Scientist: The target is a thermonuclease family protein from Ascidiaceihabitans sp., possibly one domain of it: MSGLPIRLNGLDGPELDERGGKAGKRFMQGLVLHKPVQCELTGAKTYDRWVGTCYFNGVDIAQIAVSEGHARDCPRYSRGRYKKFETSASRRIRRKSYCR

The starting minibinder is: MPPYSPSFRARLRDLLRRDFRMSPESAEDFVDQLEQNQDFFGDLESYSDEKLREFFSTMFGGSGEDDLSEVEPRLYRQDGKVILEYTAPRSSLQ

Backbone model:
């Protein structure tokens, strides 16, 4: 998922060059421009990105992204944390095999 | 952790200002924040300028997917956790 340098833990969203990727980037950047976003870093790094959980107004951005149809749950890494926020739009996103 | 050397602080400020377009005040603040969190980020003083640039790109974004050029990060500790906060640049538009 694009729009933040931080890799959001447990989230599965389209890449920038995939269907929905640009809309997801605009969603992320729109949040940051309205109010500060706080990212708690885990200390882990996936490839070249820090892994973290980011909050907008105290609400987990991954939760918001799933609820708004920009991403879906990645159960392997979330342990199902975001599944209850999935909508029909978010469930139509192709789930990556590593998220199973 | 020992304080950053004056020469290393200068290297960091120069990179942040030149390559990431930070104001002098924002660059100085970010260097202080890195110094205060050395235990999390490791020995940055051993990095080449290229590796430092890569390191900063992980926080400010590069080109493409992670570009956040309209905002800048800040670092702090809260309840022992390292927080990377993205806000509007302090001096970007005046």
């Amino acid at each position: 998922m694009s729009g933040l340098p931080i890799r959001l833990n447990g989230l599965d969203g389209p890449e920038l060059d995939e269907r929905g990727g640009k809309a997801g980037k605009r969603f992320m950047q729109g949040l940051v421009l309205h109010k500060p976003v706080q990212c708690e870093l885990t200390g882990a790094k996936t490839y070249d990105r820090w892994v973290g959980t980011c909050y907008f107004n105290g609400v987990d951005i991954a939760q918001i992204a799933v609820s708004e149809g920009h991403a879906r749950d990645c159960p392997r890494y979330s342990r199902g944390r975001y599944k209850k926020f999935e909508t029909s739009a978010s469930r139509r996103i192709r789930r990556k095999s590593y998220c199973r | 952790m020992p304080p950053y050397s004056p020469s290393f602080r200068a290297r960091l400020r120069d990179l942040l200002r030149r390559d990431f377009r930070m104001s002098p005040e924002s660059a100085e603040d970010f260097v202080d924040q890195l110094e205060q969190n050395q235990d999390f980020f490791g020995d940055l003083e051993s990095y080449s300028d290229e590796k430092l640039r890569e390191f900063f790109s992980t926080m400010f974004g590069g080109s493409g997917e992670d570009d956040l050029s309209e905002v800048e990060p800040r670092l702090y500790r809260q309840d022992g956790k390292v927080i990377l906060e993205y806000t509007a640049p302090r001096s970007s538009l005046q």

Colleague: All structures and binding effects here are computed predictions, not experimental measurements.

Scientist: What does T58G do, in the binder's third helix?

Colleague: It is predicted to stabilize the complex and becomes the running best. Threonine hydrogen-bonds to target W50, whereas glycine makes a backbone-to-backbone bond with it. Binder F55 and M59 also gain contacts with W50, while F40 loses one. Removing the side chain probably lets the helix settle closer.

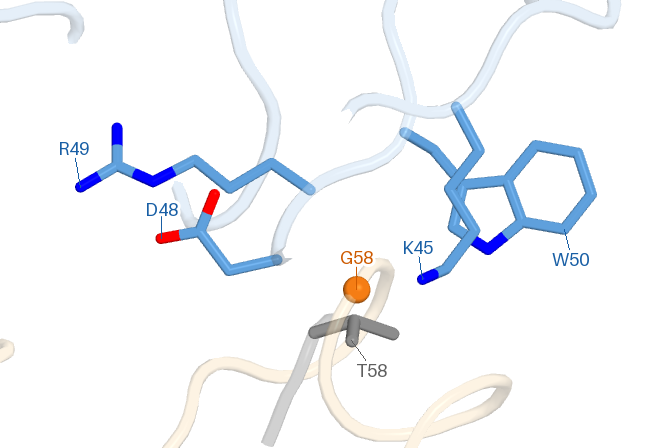
T58G beside target D48, R49 and W50, with the old side chain gray, the new residue orange and the target blue. Each close-up shows one of several predicted models, with close polar atoms joined by dashes; the discussion ignores those that don't recur across predictions.

Scientist: With G58 in place, how does M59D+L68Q+K81H fare?

Colleague: It ranks far lower. Binder D59 still lies against target W50, but Q68 loses leucine's packing on target G3 and L4, and the G58 backbone bond disappears. Binder H81 adds a hydrogen bond to target E40. Making hydrophobic contacts polar may be the cost, though no change is isolated.

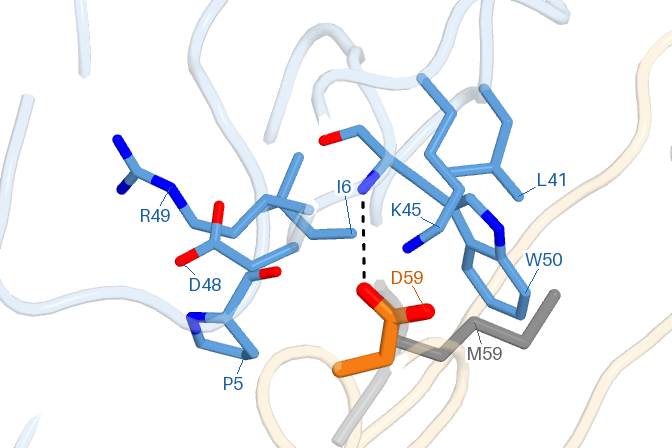
M59D with target I6, L41, K45 and W50.

Scientist: And E65N+I83P?

Colleague: That is predicted to weaken binding greatly, and no reliable pose emerges. In the running best, loop residue E65 only grazes target K25, while I83, in the second strand, rests on target Q38, C39 and E40. Proline lacks an amide hydrogen and restricts the backbone, so it plausibly distorts that strand.

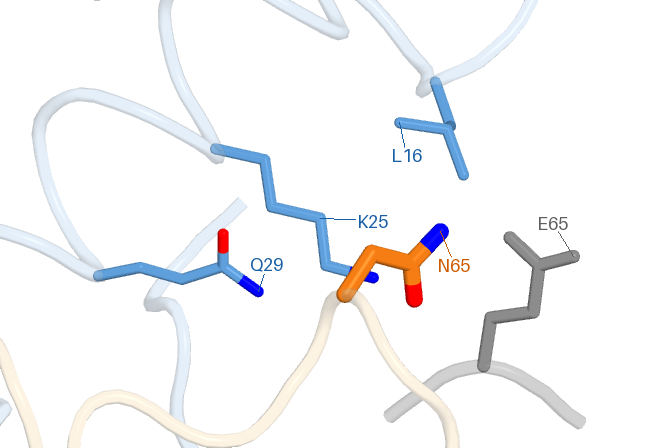
E65N laid onto the earlier pose, near target L16, K25 and Q29.

Scientist: What about L84F+E85S+Y86R, all in that strand?

Colleague: The candidate is computed to be unfavorable. Binder F84 adds packing on target I6, and S85 still meets target Q38. R86 keeps its backbone bond to target V37 but loses tyrosine's contacts with L4, P5, I6 and C39. A charged side chain probably suits that nonpolar patch poorly.

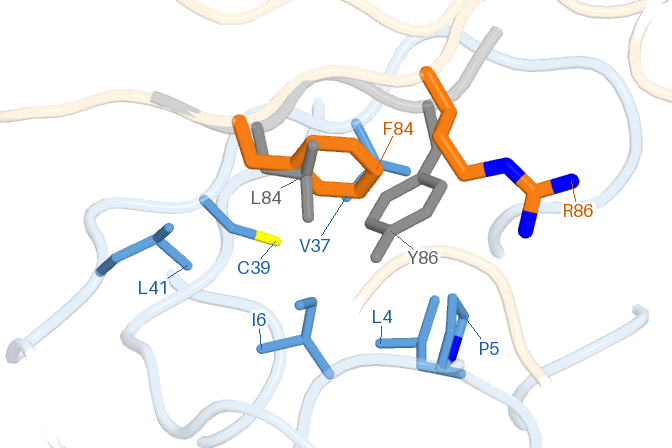
Y86R and L84F with target L4, P5, I6, V37, C39 and L41.

Scientist: How does G58W+G61V+I83M compare?

Colleague: It is far inferior by the score. The pose shifts, and binder W58 lies against target R7, Y47 and D48 instead of bonding to W50. Binder V61 reaches target R7, and M83 loses target Q38. Bulk in place of the glycines may displace the helix.

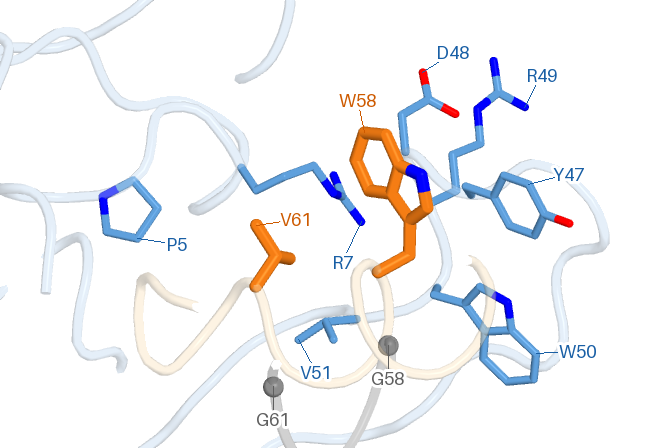
G58W and G61V with target R7, Y47, D48 and W50.

Scientist: What happens with S92A, in the binder's tail?

Colleague: The ranking is essentially unchanged. Neither serine nor alanine holds a lasting contact with the target, and serine stays.

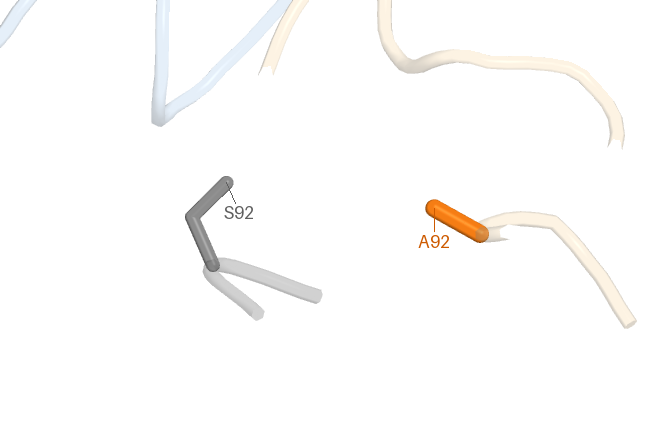
S92A, with the old binder laid onto the new pose and no target residue nearby.

Scientist: And S63D, in the loop after the third helix?

Colleague: It is computed to be about neutral. Neither residue engages the target consistently, so the added charge has no evident partner. The running best still carries only T58G.

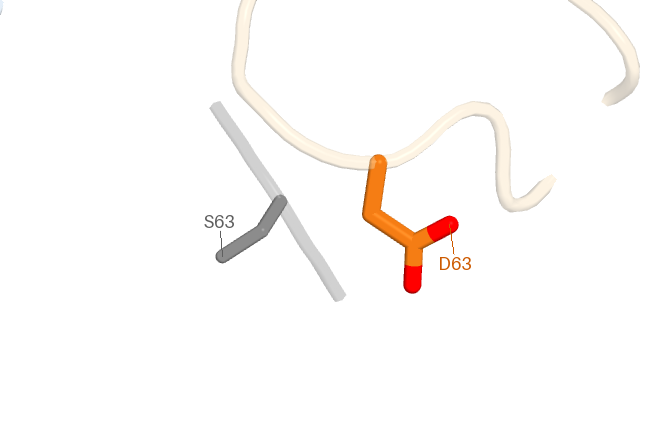
S63D, with the old binder laid onto the new pose and no target residue in range.

Scientist: What comes of F55L+G61M+E85W?

Colleague: It is predicted to destabilize the complex severely. Binder L55 only brushes target Y47 and W50, the pose moves, and positions 55 and 58 lose their hydrogen bonds to W50. Binder M61 skims target P5 and W85 lies on Q38, much like their predecessors. I suspect the loosened hold on W50, but the changes cannot be separated.

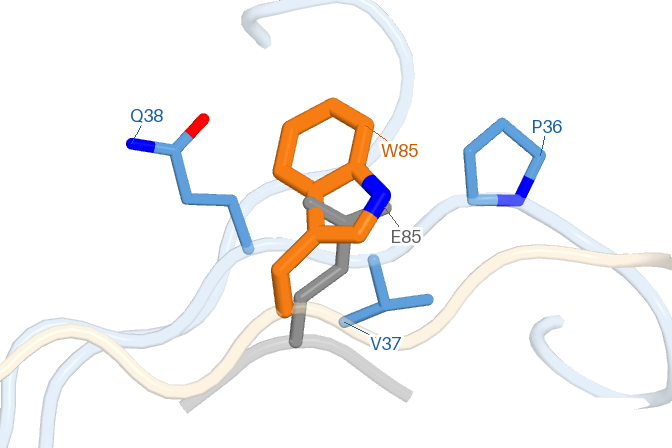
E85W with target P36, V37 and Q38.

Scientist: And V82F+I83T+L84Q?

Colleague: This ranks far lower, with no trustworthy pose. In the running best, binder V82 and L84 pair their backbones with target L41 and C39, while I83 and L84 supply hydrophobic packing. Added bulk and polarity may disrupt that pairing, though there are no new contacts to confirm it.

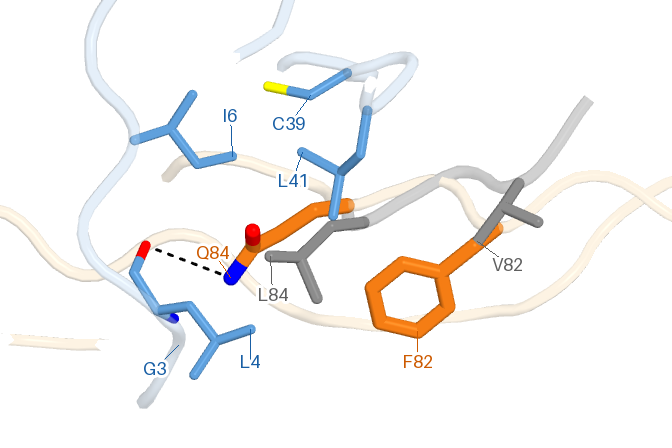
L84Q and V82F with target I6, C39 and L41.

Scientist: What about A88V+L93F?

Colleague: The pair is predicted to strengthen binding and joins T58G in the running best. At the strand's end, binder A88 hardly reaches target L33, whereas V88 nestles against L4, V32 and V37 and forms backbone bonds with H34 and K35. In the tail, L93 has no stable contact, but F93 covers target G3, K25, M28, Q29 and L33, with a backbone hydrogen bond to K25. The larger nonpolar side chains appear to extend the interface, although their shares are unknown.

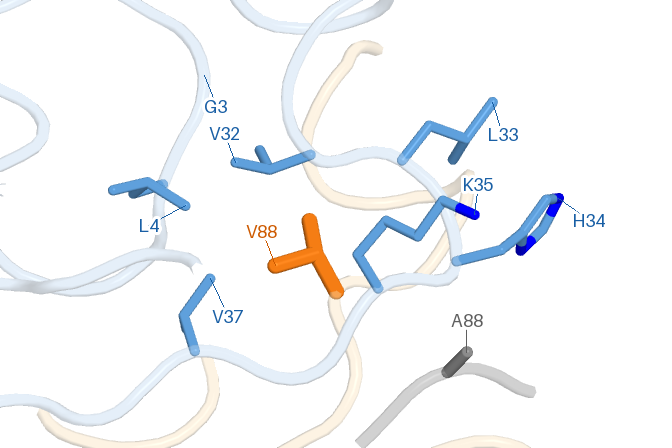
A88V, with the old binder laid onto the new pose, near target L4, V32, H34, K35 and V37.

Scientist: From there, what does Y86M+S92A do?

Colleague: It is inferior by the score. Binder M86 keeps the backbone bond but loses packing on target P5 and V37, and the third helix loses contacts with target W50. Position 92 is marginal with either residue. Since S92A is neutral in the earlier background, methionine is the likelier cause.

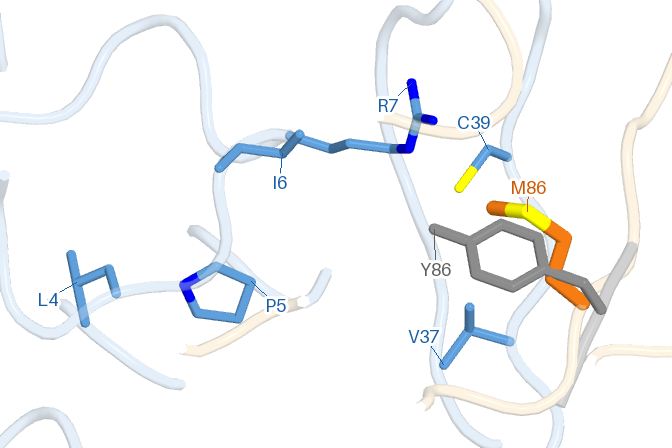
Y86M with target L4, P5, I6 and V37.

Scientist: How about R17I, in the first helix?

Colleague: It ranks about level and is not kept. Neither arginine nor isoleucine has a persistent target contact there.

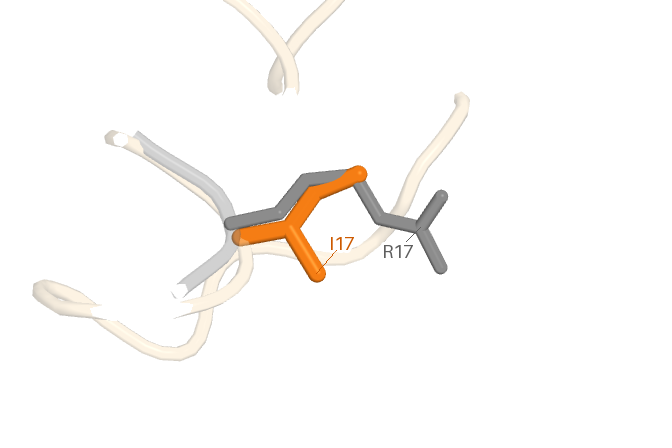
R17I, with no target residue close enough to show.

Scientist: And D29R+V71S+R90K?

Colleague: This candidate is superior by the score, and all three changes enter the running best. The contacts do not explain why. Binder positions 29, in the second helix, and 71, in a loop, have no regular target partner before or after. In the tail, R90 rests on target L33, while K90 only grazes L33 and H34. Binder Y86 also loses its packing on target P5.

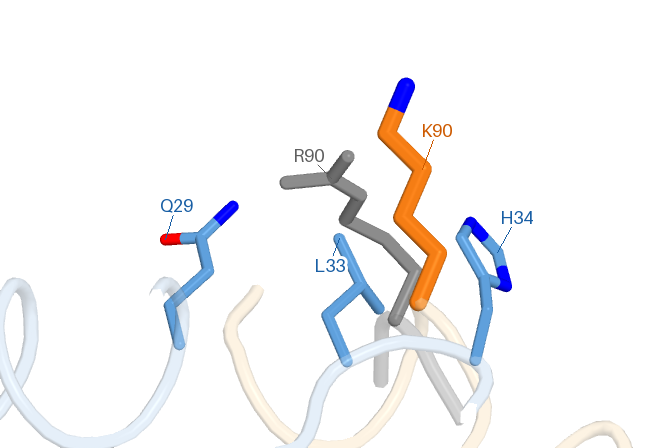
R90K with target Q29, L33 and H34.

Scientist: What is the effect of F55V+E85Q+Y86F?

Colleague: It is computed to be unfavorable. Binder F86 preserves tyrosine's contacts with target V37, and Q85 adds a hydrogen bond to target Q38. V55 still touches target W50, but the hydrogen bonds from positions 55 and 58 are gone. That hints at the lost ring at 55, without clearing the other changes.

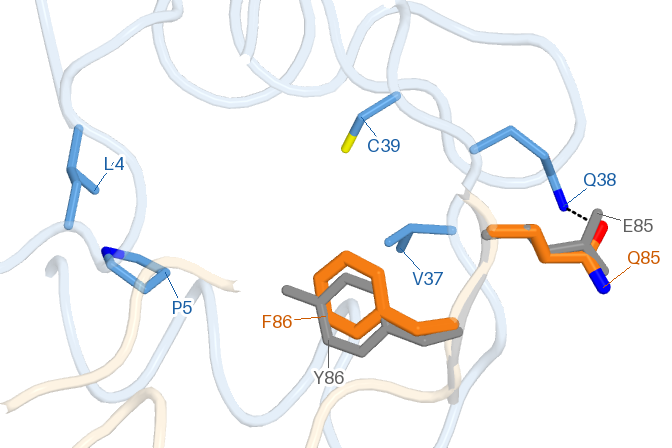
Y86F and E85Q with target V37, Q38 and C39.

Scientist: What does Y86R do alone?

Colleague: It is predicted to weaken binding sharply. The backbone bond to target V37 survives, but the packing there does not. Binder V88 also loses target L4, and the helix loses its hydrogen bonds to target W50. Backbone pairing seems insufficient when a charge replaces the ring beside this hydrophobic surface.

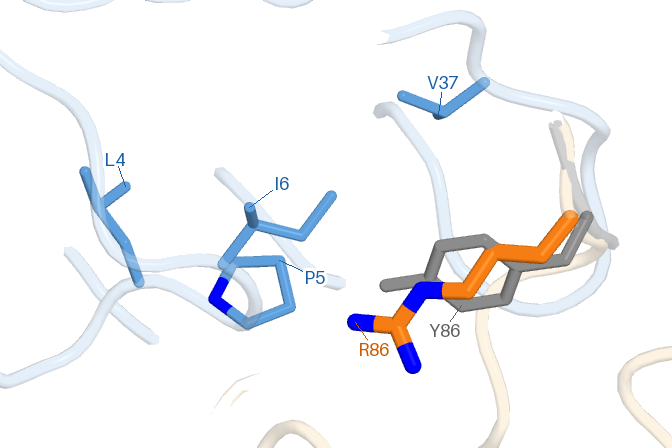
Y86R with target L4, P5, I6 and V37.

Scientist: And F55I+G61L?

Colleague: The pair ranks lower. Binder L61 gains packing on target I6, C39 and C54, where glycine merely skims P5. I55 stays against target W50, but positions 55 and 58 again lose their hydrogen bonds to it. The extra hydrophobic contact apparently fails to compensate.

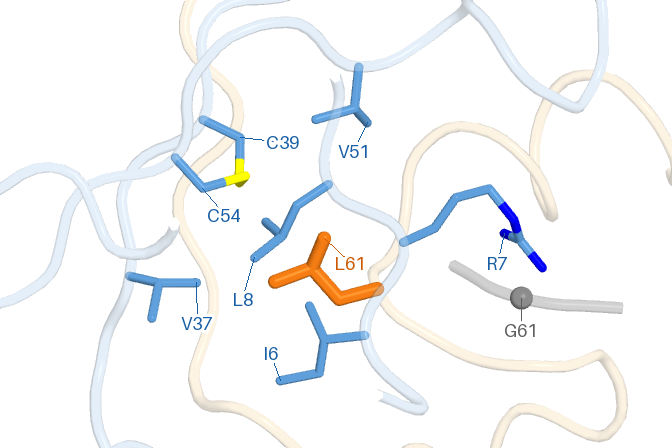
G61L, with the old binder laid onto the new pose, near target I6, C39 and C54.

Scientist: How does Y86I fare?

Colleague: It is predicted to destabilize the complex. Isoleucine retains the backbone bond to target V37 without tyrosine's packing, and binder F55, G58 and M59 lose contacts with target W50. Hydrophobicity alone seems inadequate, so the ring's shape and reach probably matter.

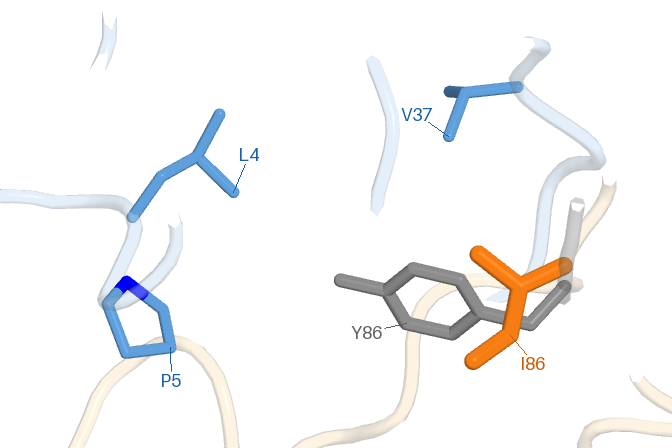
Y86I with target L4, P5 and V37.

Scientist: What about G58W+K90T?

Colleague: By the score, it is inferior. Binder T90 brushes target L33 and H34 just as lysine does. W58 trades glycine's backbone bond for glancing contact with target D48 and W50, and binder F55 loses its bond too, making tryptophan the likelier cause.

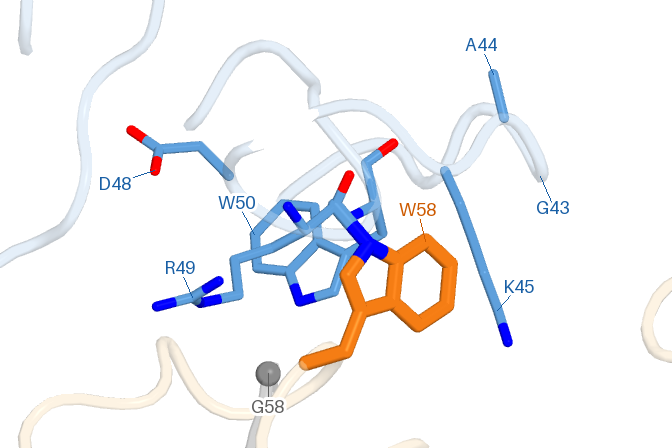
G58W with target K45, D48, R49 and W50.

Scientist: And G58I alone?

Colleague: That change is computed to be unfavorable. Isoleucine presses against target Y47 and W50, but binder positions 55 and 58 no longer hydrogen-bond to W50. Together with threonine and tryptophan, it suggests that a side chain here obstructs the backbone's close approach.

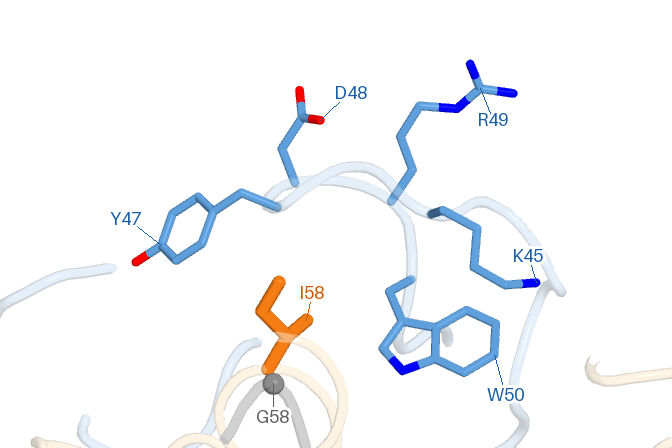
G58I with target Y47, D48 and W50.

Scientist: Which design is best overall?

Colleague: The one carrying D29R+T58G+V71S+A88V+R90K+L93F. It ranks far higher than the start, and its interface is predicted with confidence. Its sequence is: MPPYSPSFRARLRDLLRRDFRMSPESAERFVDQLEQNQDFFGDLESYSDEKLREFFSGMFGGSGEDDLSESEPRLYRQDGKVILEYTVPKSSFQ

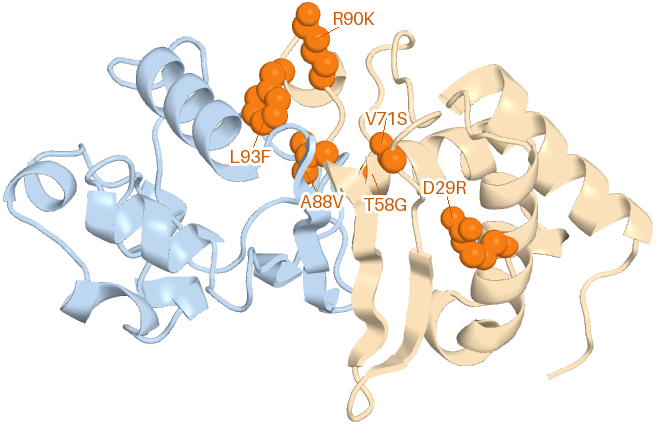
The final complex, with the target pale blue, the binder pale orange and side chains that differ from the start as orange spheres.

Scientist: So what does this target want from a binder?

Colleague: The predictions favor a strand whose positions 82, 84, 86 and 88 pair with the target backbone from L41 back to H34. Nonpolar I83 and L84 supply packing, and at 86 tyrosine is preferred to isoleucine or arginine. Binder V88 and F93, favored as a pair, extend the interface over target L4 and the stretch from K25 to V37.

They also favor a close fit around target W50, with glycine at binder 58, aromatic F41 and F55, and nonpolar M59, while binder F40 covers target L41 to G43. They argue against bulk at 58 and losing the ring at 86. Less certainly, since those changes come in groups, they disfavor proline or polar residues at 83 and 84, aliphatic residues at 55, charge at 59 and bulk at 61.